# Nanobody variants against H-NS/StpA-binding protein 2

The target is H-NS/StpA-binding protein 2 from Serratia.

Target sequence: MTTTLEYLMTFRKCSSLDSLEKVYDKLHYSIDNDTEMGNMYRAADHRRAELVSGKLFDLGKIPKTLWARVL

Starting nanobody, numbered sequentially along the chain: QVQLVESGGGLVQAGGSLRLSCAASGSRYPLPVMGWYRQAPGKQRELVAAISLGGYAAYGDFVKGRFTISRGNAKNTVYLQMNSLSVEDTAVYYCAAALRITSRGGFDYWGQGTQVTVSS

Here is the predicted structure of the unmutated complex.
């Protein structure tokens, strides 16, 4: 089972929101397991927040003030 | 294309609760961000709550733990549980959705709104 962290490491190869969305779209088509899809969604959200802010965060450590800014 | 339909608004006594629902249709994929805004007469539209597809949520400062946003299982449905309502919560509540998280924020699609009226 591919974990949220494993998906995050994949998304961390992307340096822009545009490249991230291309990888996300490809993964969305290829995943057929609800648990892995949820892991992928969480990782994509995390990486989008990192790209928007220009900072890296460990999983679960994105400040809620950043979510208020990007959501 | 994307259509958002709110339900669950109405009249409620102060101290009471309401649950708002919003169903999205016309999207091939679940929308990455869905949320709720509200607008009272003469005031600017303000964020109530937003939730990402991965479950991350943000709330307006005025919410103070009284409201909870959630998403339905694998669906383009979002809920807002509103507790401890007061007359200041009286407003039209709008469902909103975005195709992506951006550095600017902002929502691409908006519902027509549902009235919430809190009486003392």
């Amino acid at each position: 089972m591919t974990t949220t962290l494993e998906y995050l490491m994949t998304f961390r190869k992307c340096s822009s929101l545009d490249s991230l969305e291309k990888v996300y779209d490809k993964l969305h088509y290829s995943i057929d397991n609800d648990t892995e899809m949820g892991n992928m969604y969480r990782a994509a959200d995390h990486r989008r927040a990192e790209l928007v802010s220009g900072k890296l965060f460990d999983l679960g450590k994105i400040p809620k003030t950043l979510w208020a800014r990007v959501l | 294309q994307v259509q958002l339909v709110e339900s669950g608004g109405g009249l409620v006594q102060a101290g009471g609760s309401l649950r708002l629902s919003c169903a999205a249709s016309g999207s091939r994929y679940p929308l990455p961000v869905m949320g709720w805004y509200r607008q009272a007469p003469g005031k600017q539209r303000e964020l109530v709550a937003a939730i990402s597809l991965g479950g991350y949520a943000a709330y307006g400062d005025f919410v103070k733990g009284r409201f909870t946003i959630s998403r339905g299982n694998a669906k383009n449905t979002v809920y807002l549980q509103m507790n401890s309502l007061s007359v200041e919560d009286t407003a039209v509540y709008y469902c909103a959705a975005a195709l992506r998280i951006t550095s600017r924020g902002g929502f691409d699609y908006w519902g027509q709104g549902t009235q919430v009226t809190v009486s003392s």

All structures and binding changes here come from a computational model that evaluates predicted interfaces, and none is measured.

## 1. T102S

The binder's T102, in CDR3, only grazes target V52 and V70. With serine, predicted affinity is about the same, so the starting design stays. S102 brushes the same residues and target R69, while binder A58 loses contact with target W67. The threonine methyl seems to matter little.

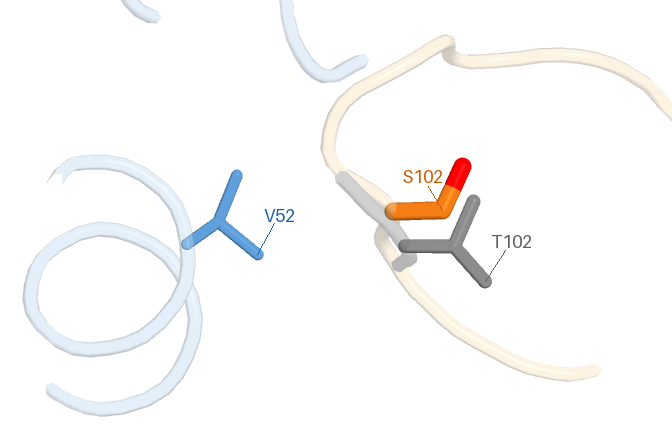
T102S beside target V52, with the old side chain in gray, the new one in orange and target residues in blue. Dashes in these pictures mark polar contacts in a single prediction; the discussion ignores those that don't recur across predictions.

## 2. G105L

G105 in the binder's CDR3 lightly touches target R69 and V70. Leucine leaves predicted binding essentially unchanged and is not kept. L105 finds no lasting partner on the target, which may explain why its bulk adds nothing.

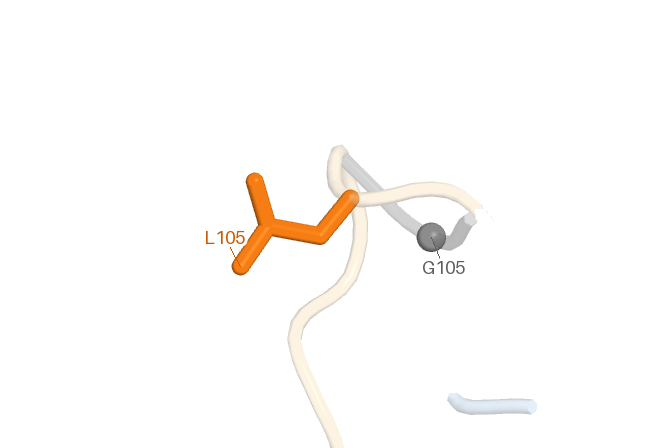
G105L, with the old binder overlaid on the new pose and no target residue near enough to draw.

## 3. A50F

The binder's A50, in CDR2, rests against target L71. The phenylalanine variant is predicted to bind worse, and alanine stays. The variant cannot be placed reliably on the target, so its contacts are unknown. There may be too little room for a ring beside L71.

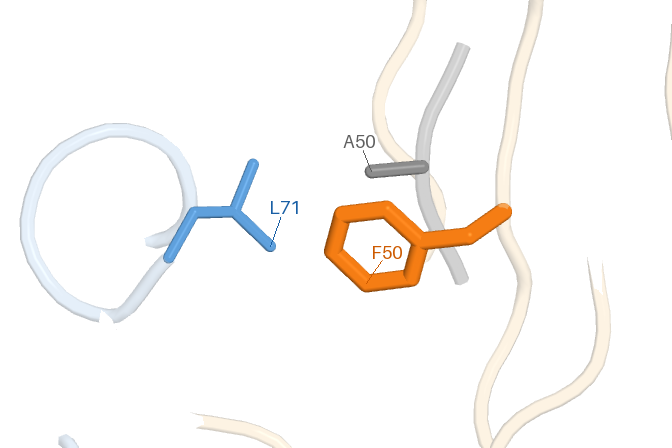
A50F with target L71.

## 4. G54A

In CDR2, binder G54 hydrogen-bonds to target D45 through its backbone. The predicted effect of alanine is negative, so glycine remains. No dependable binding geometry emerges to explain this, though a methyl could crowd the site or disfavor a backbone shape that glycine allows.

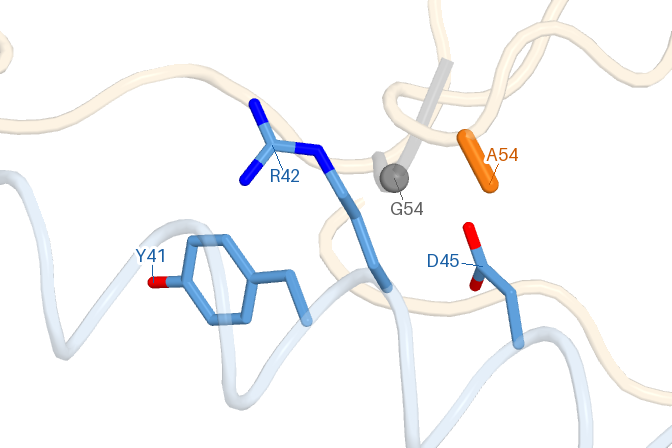
G54A with target Y41, R42 and D45.

## 5. L53V

The binder's L53, also in CDR2, lies against target Y41. Valine is predicted to boost binding greatly, and this variant becomes the best design so far.

V53 keeps the Y41 contact, and the gains appear in CDR1. Binder P30 now meets Y41 and forms a backbone hydrogen bond to target Y24, while binder Y29 reaches target D25. Binder Y56 and A58 lose target R42 and W67, respectively. The shorter side chain probably lets CDR1 settle against the target.

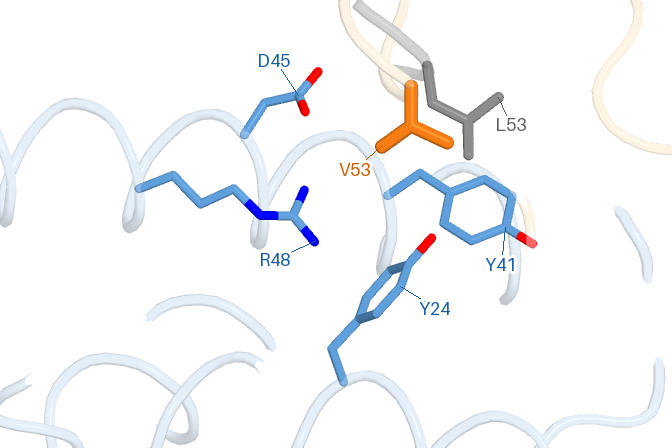
L53V among target Y24, Y41, D45 and R48.

## 6. Y56A

Binder Y56, in CDR2, contacts target D45 and W67. Alanine is predicted to bind about as well as the best design so far and is not adopted. A56 still touches W67 but leaves D45. Elsewhere, binder R100 gains target E21 while other contacts lapse, including binder A50 with target L71. The aromatic ring appears dispensable.

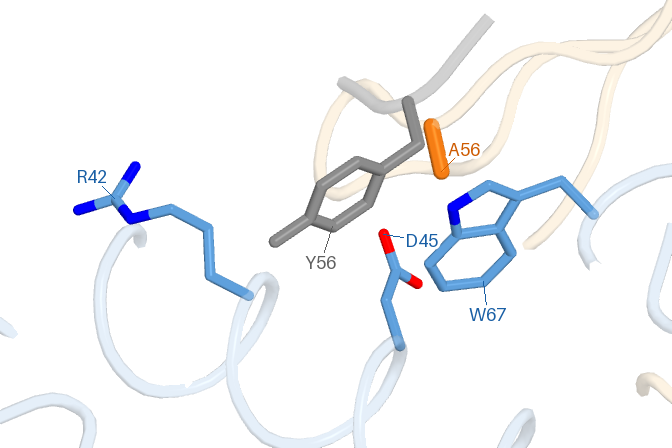
Y56A with target R42, D45 and W67.

## 7. P30W

P30 in the binder's CDR1 sits against target Y41, its backbone hydrogen-bonded to target Y24. Predicted affinity is far lower with tryptophan, so proline stays. W30 preserves both interactions, but the binder's framework residue N73 leaves Y41, and binder S103 loses a backbone hydrogen bond to target R69. A compact, rigid proline may help seat the wider interface.

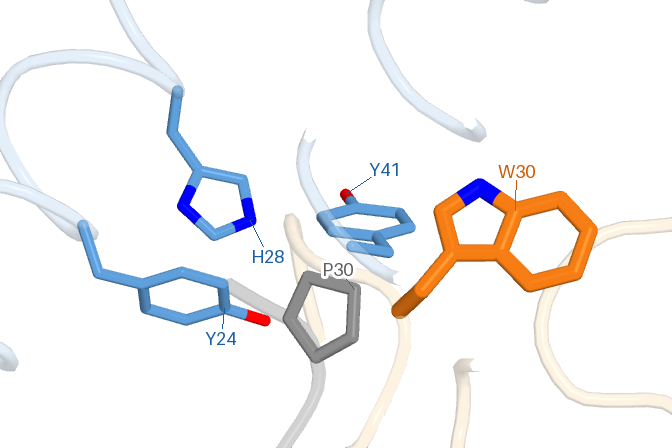
P30W with target Y24, H28 and Y41.

## 8. L99D

The binder's L99, in CDR3, has no persistent contact with the target. Aspartate is predicted to bind better, making L53V/L99D the best design so far. D99 has no stable target partner either, and binder A58 loses target A68, so the contacts do not explain the gain. An effect on loop shape or solvation is possible.

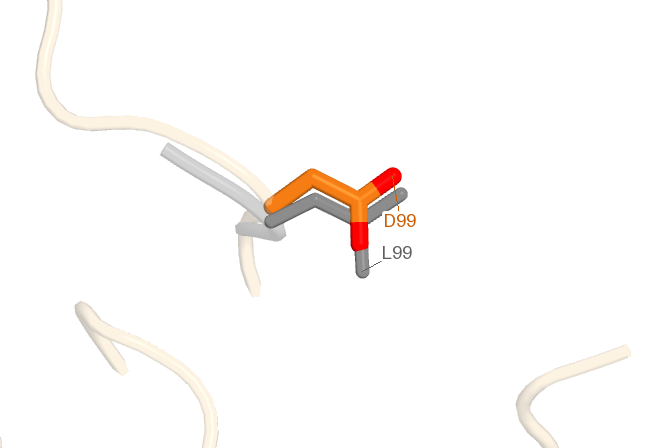
L99D, with no target residue near enough to draw.

## 9. V53I

Binder V53 leans on target Y41 from CDR2. Isoleucine is predicted to diminish binding sharply, and valine is retained. I53 still meets Y41, and binder A58 and I101 gain target A68 and L71, respectively. However, binder P30 loses its hydrogen bond to target Y24, and binder P32 leaves target R48. Both side chains are beta-branched, so the extra carbon is the likely problem.

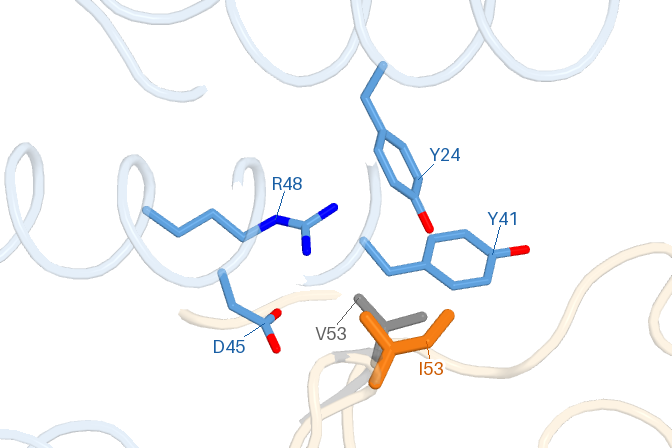
V53I among target Y24, Y41, D45 and R48.

## 10. R100Y

R100 in the binder's CDR3 forms a salt bridge with target D18. The predicted effect of tyrosine is strongly negative, and the replacement is dropped. Y100 merely skims target E21. Losing the charge pair at this acidic stretch of helix probably accounts for much of the cost.

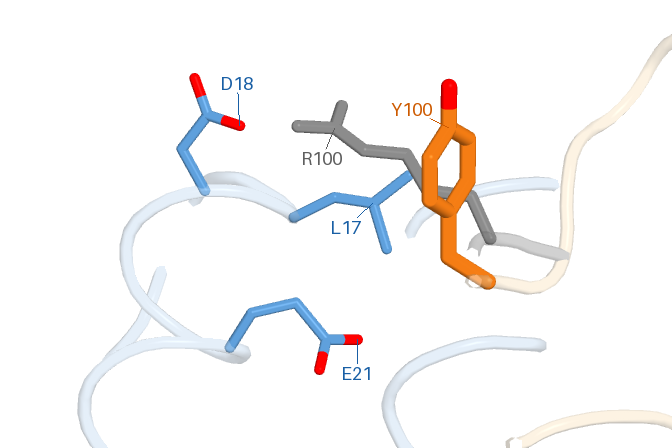
R100Y with target L17, D18 and E21.

## 11. S52N

The binder's S52, in CDR2, hydrogen-bonds to target D45. With asparagine the design is predicted to bind far worse, so serine stays. N52 still bonds to D45 and also presses against it, but the binder shifts. Its P30 loses target Y24 and Y41, and its Y29 trades target D25 for M37. The longer side chain seems to keep the bond only by displacing the binder.

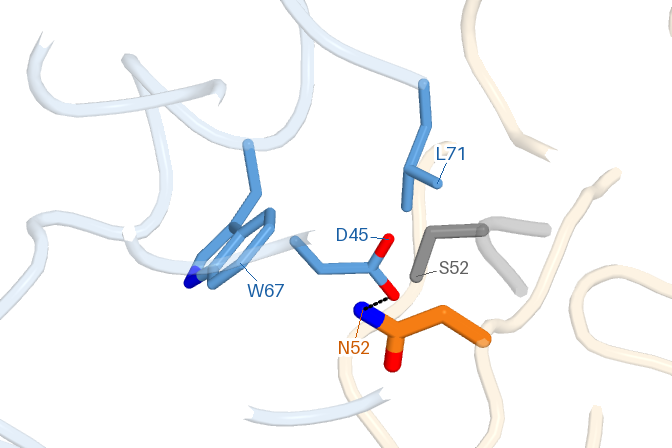
S52N with target D45, W67 and L71.

## 12. R100M

Methionine replaces binder R100, the CDR3 partner of target D18. Predicted affinity is lower, and the variant is set aside. M100 lies against target L17, and CDR1 gains contacts, including a salt bridge from binder R28 to target D25. These apparently do not make up for the lost pairing with D18.

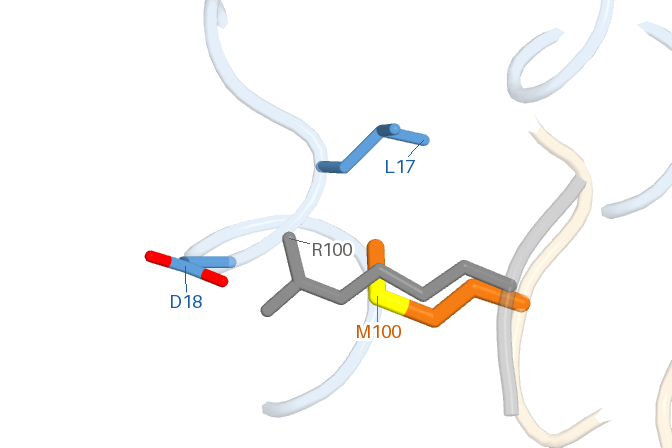
R100M with target L17 and D18.

## 13. V53W

Tryptophan takes the place of binder V53, which contacts target Y41. This variant is predicted to bind much worse and is not kept. W53 spreads over target G38, Y41 and R42, and the binder moves. Binder P30 finds new partners but loses its bond to target Y24, while binder Y29 and P32 leave target D25 and R48, respectively. The large ring likely forces CDR1 out of place.

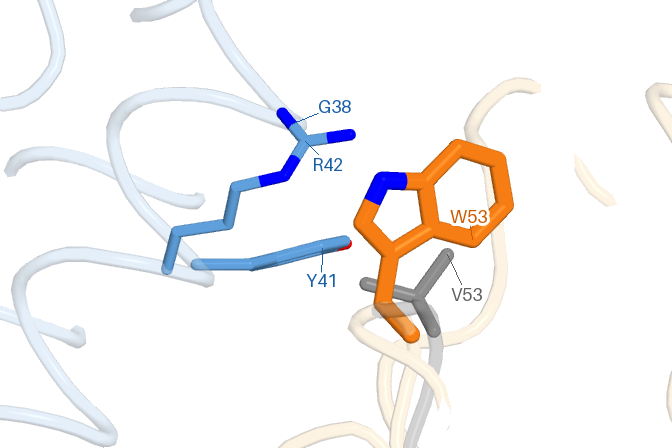
V53W with target G38, Y41 and R42, the old binder overlaid on the new pose.

## 14. R100K

Binder R100, salt-bridged to target D18, becomes lysine, which is also positively charged. The replacement is predicted to diminish binding, so arginine remains. K100 holds no consistent contact with the target. Charge alone seems insufficient, and the bridge probably needs arginine's reach and flat guanidinium group.

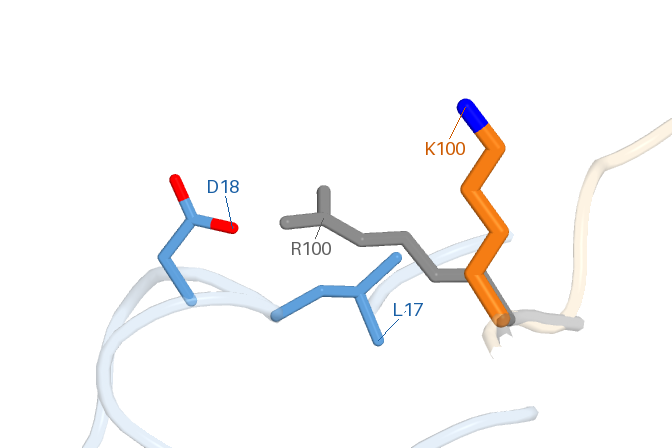
R100K with target L17 and D18.

## 15. Y56N

In the best design so far, binder Y56 of CDR2 rests on target W67. The predicted effect of asparagine is positive, and it is carried forward with L53V/L99D. N56 keeps the W67 contact and adds a hydrogen bond to target D45, while binder A58 regains target A68. Since alanine here was neutral in the predictions, the new bond is a likelier cause than removal of the ring.

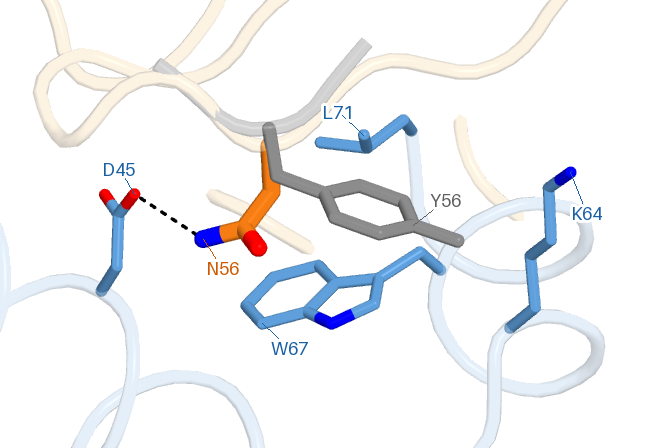
Y56N with target D45, K64, W67 and L71.

## 16. G54S

Serine replaces binder G54, whose backbone bonds to target D45. Predicted affinity is lower, and glycine stays. S54 keeps that bond, adds a side-chain bond to D45 and touches target Y41 and R42. Yet binder N56 loses its own bond to D45, and binder Y29 and N73 leave target D25 and Y41, respectively. As with alanine, a side chain here may disturb the loop's fit.

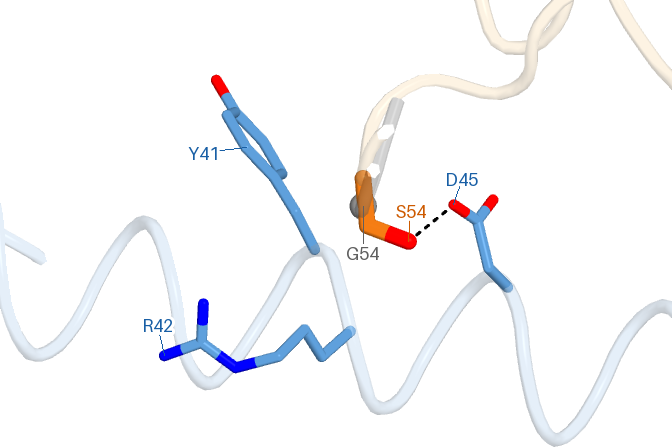
G54S with target Y41, R42 and D45.

## 17. V53L

Binder V53 now touches target Y41 and bonds to target D45 through its backbone. Restoring the starting leucine is predicted to diminish binding greatly, so valine stays. L53 retains Y41 but loses the D45 bond. Binder P30 leaves target Y24 and Y41, and binder Y29 leaves target D25. This reverses the CDR1 gains of variant 5, supporting a size limit at position 53.

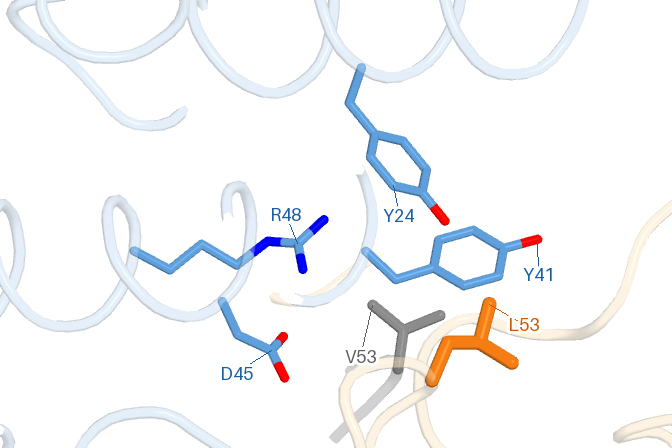
V53L among target Y24, Y41, D45 and R48.

## The best design and what the target favors

The best design overall is L53V/Y56N/L99D, which is predicted to bind far better than the start and has a confidently modelled interface.

Final sequence: QVQLVESGGGLVQAGGSLRLSCAASGSRYPLPVMGWYRQAPGKQRELVAAISVGGNAAYGDFVKGRFTISRGNAKNTVYLQMNSLSVEDTAVYYCAAADRITSRGGFDYWGQGTQVTVSS

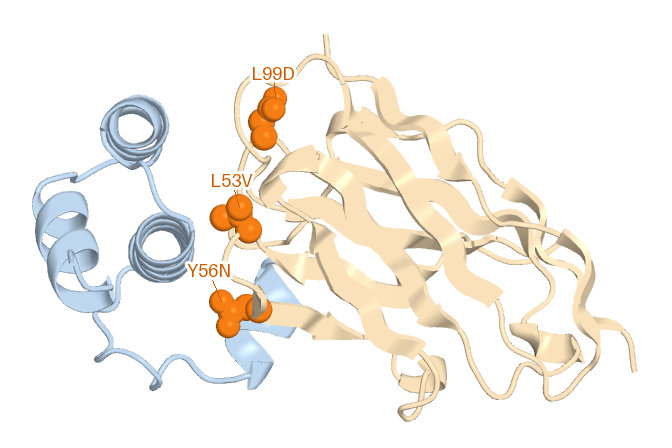
The whole final complex, with the target in pale blue, the binder in pale orange and the side chains of L53V/Y56N/L99D as orange spheres.

The predictions favor a compact CDR2 that surrounds target D45 with hydrogen bonds, from binder S52 and N56 and the backbones of V53 and G54. Valine at 53 appears small enough to share target Y41 with binder P30, letting CDR1 reach target Y24 and D25.

In CDR3, they favor arginine at 100 to pair with target D18, and aspartate over leucine at 99, for reasons the contacts leave open. Nonpolar binder residues complete the modelled interface: V33, A50, A58 and F107 gather around target L71, and I101 lies against target R48, V52 and V70. Of these, only A50 is varied here.

The predictions argue against larger side chains at binder positions 30, 50, 52, 53 and 54, and against replacing R100, even with lysine. They tend to reward side chains that let the loops sit on the target together, over those that add local contacts but displace their neighbors.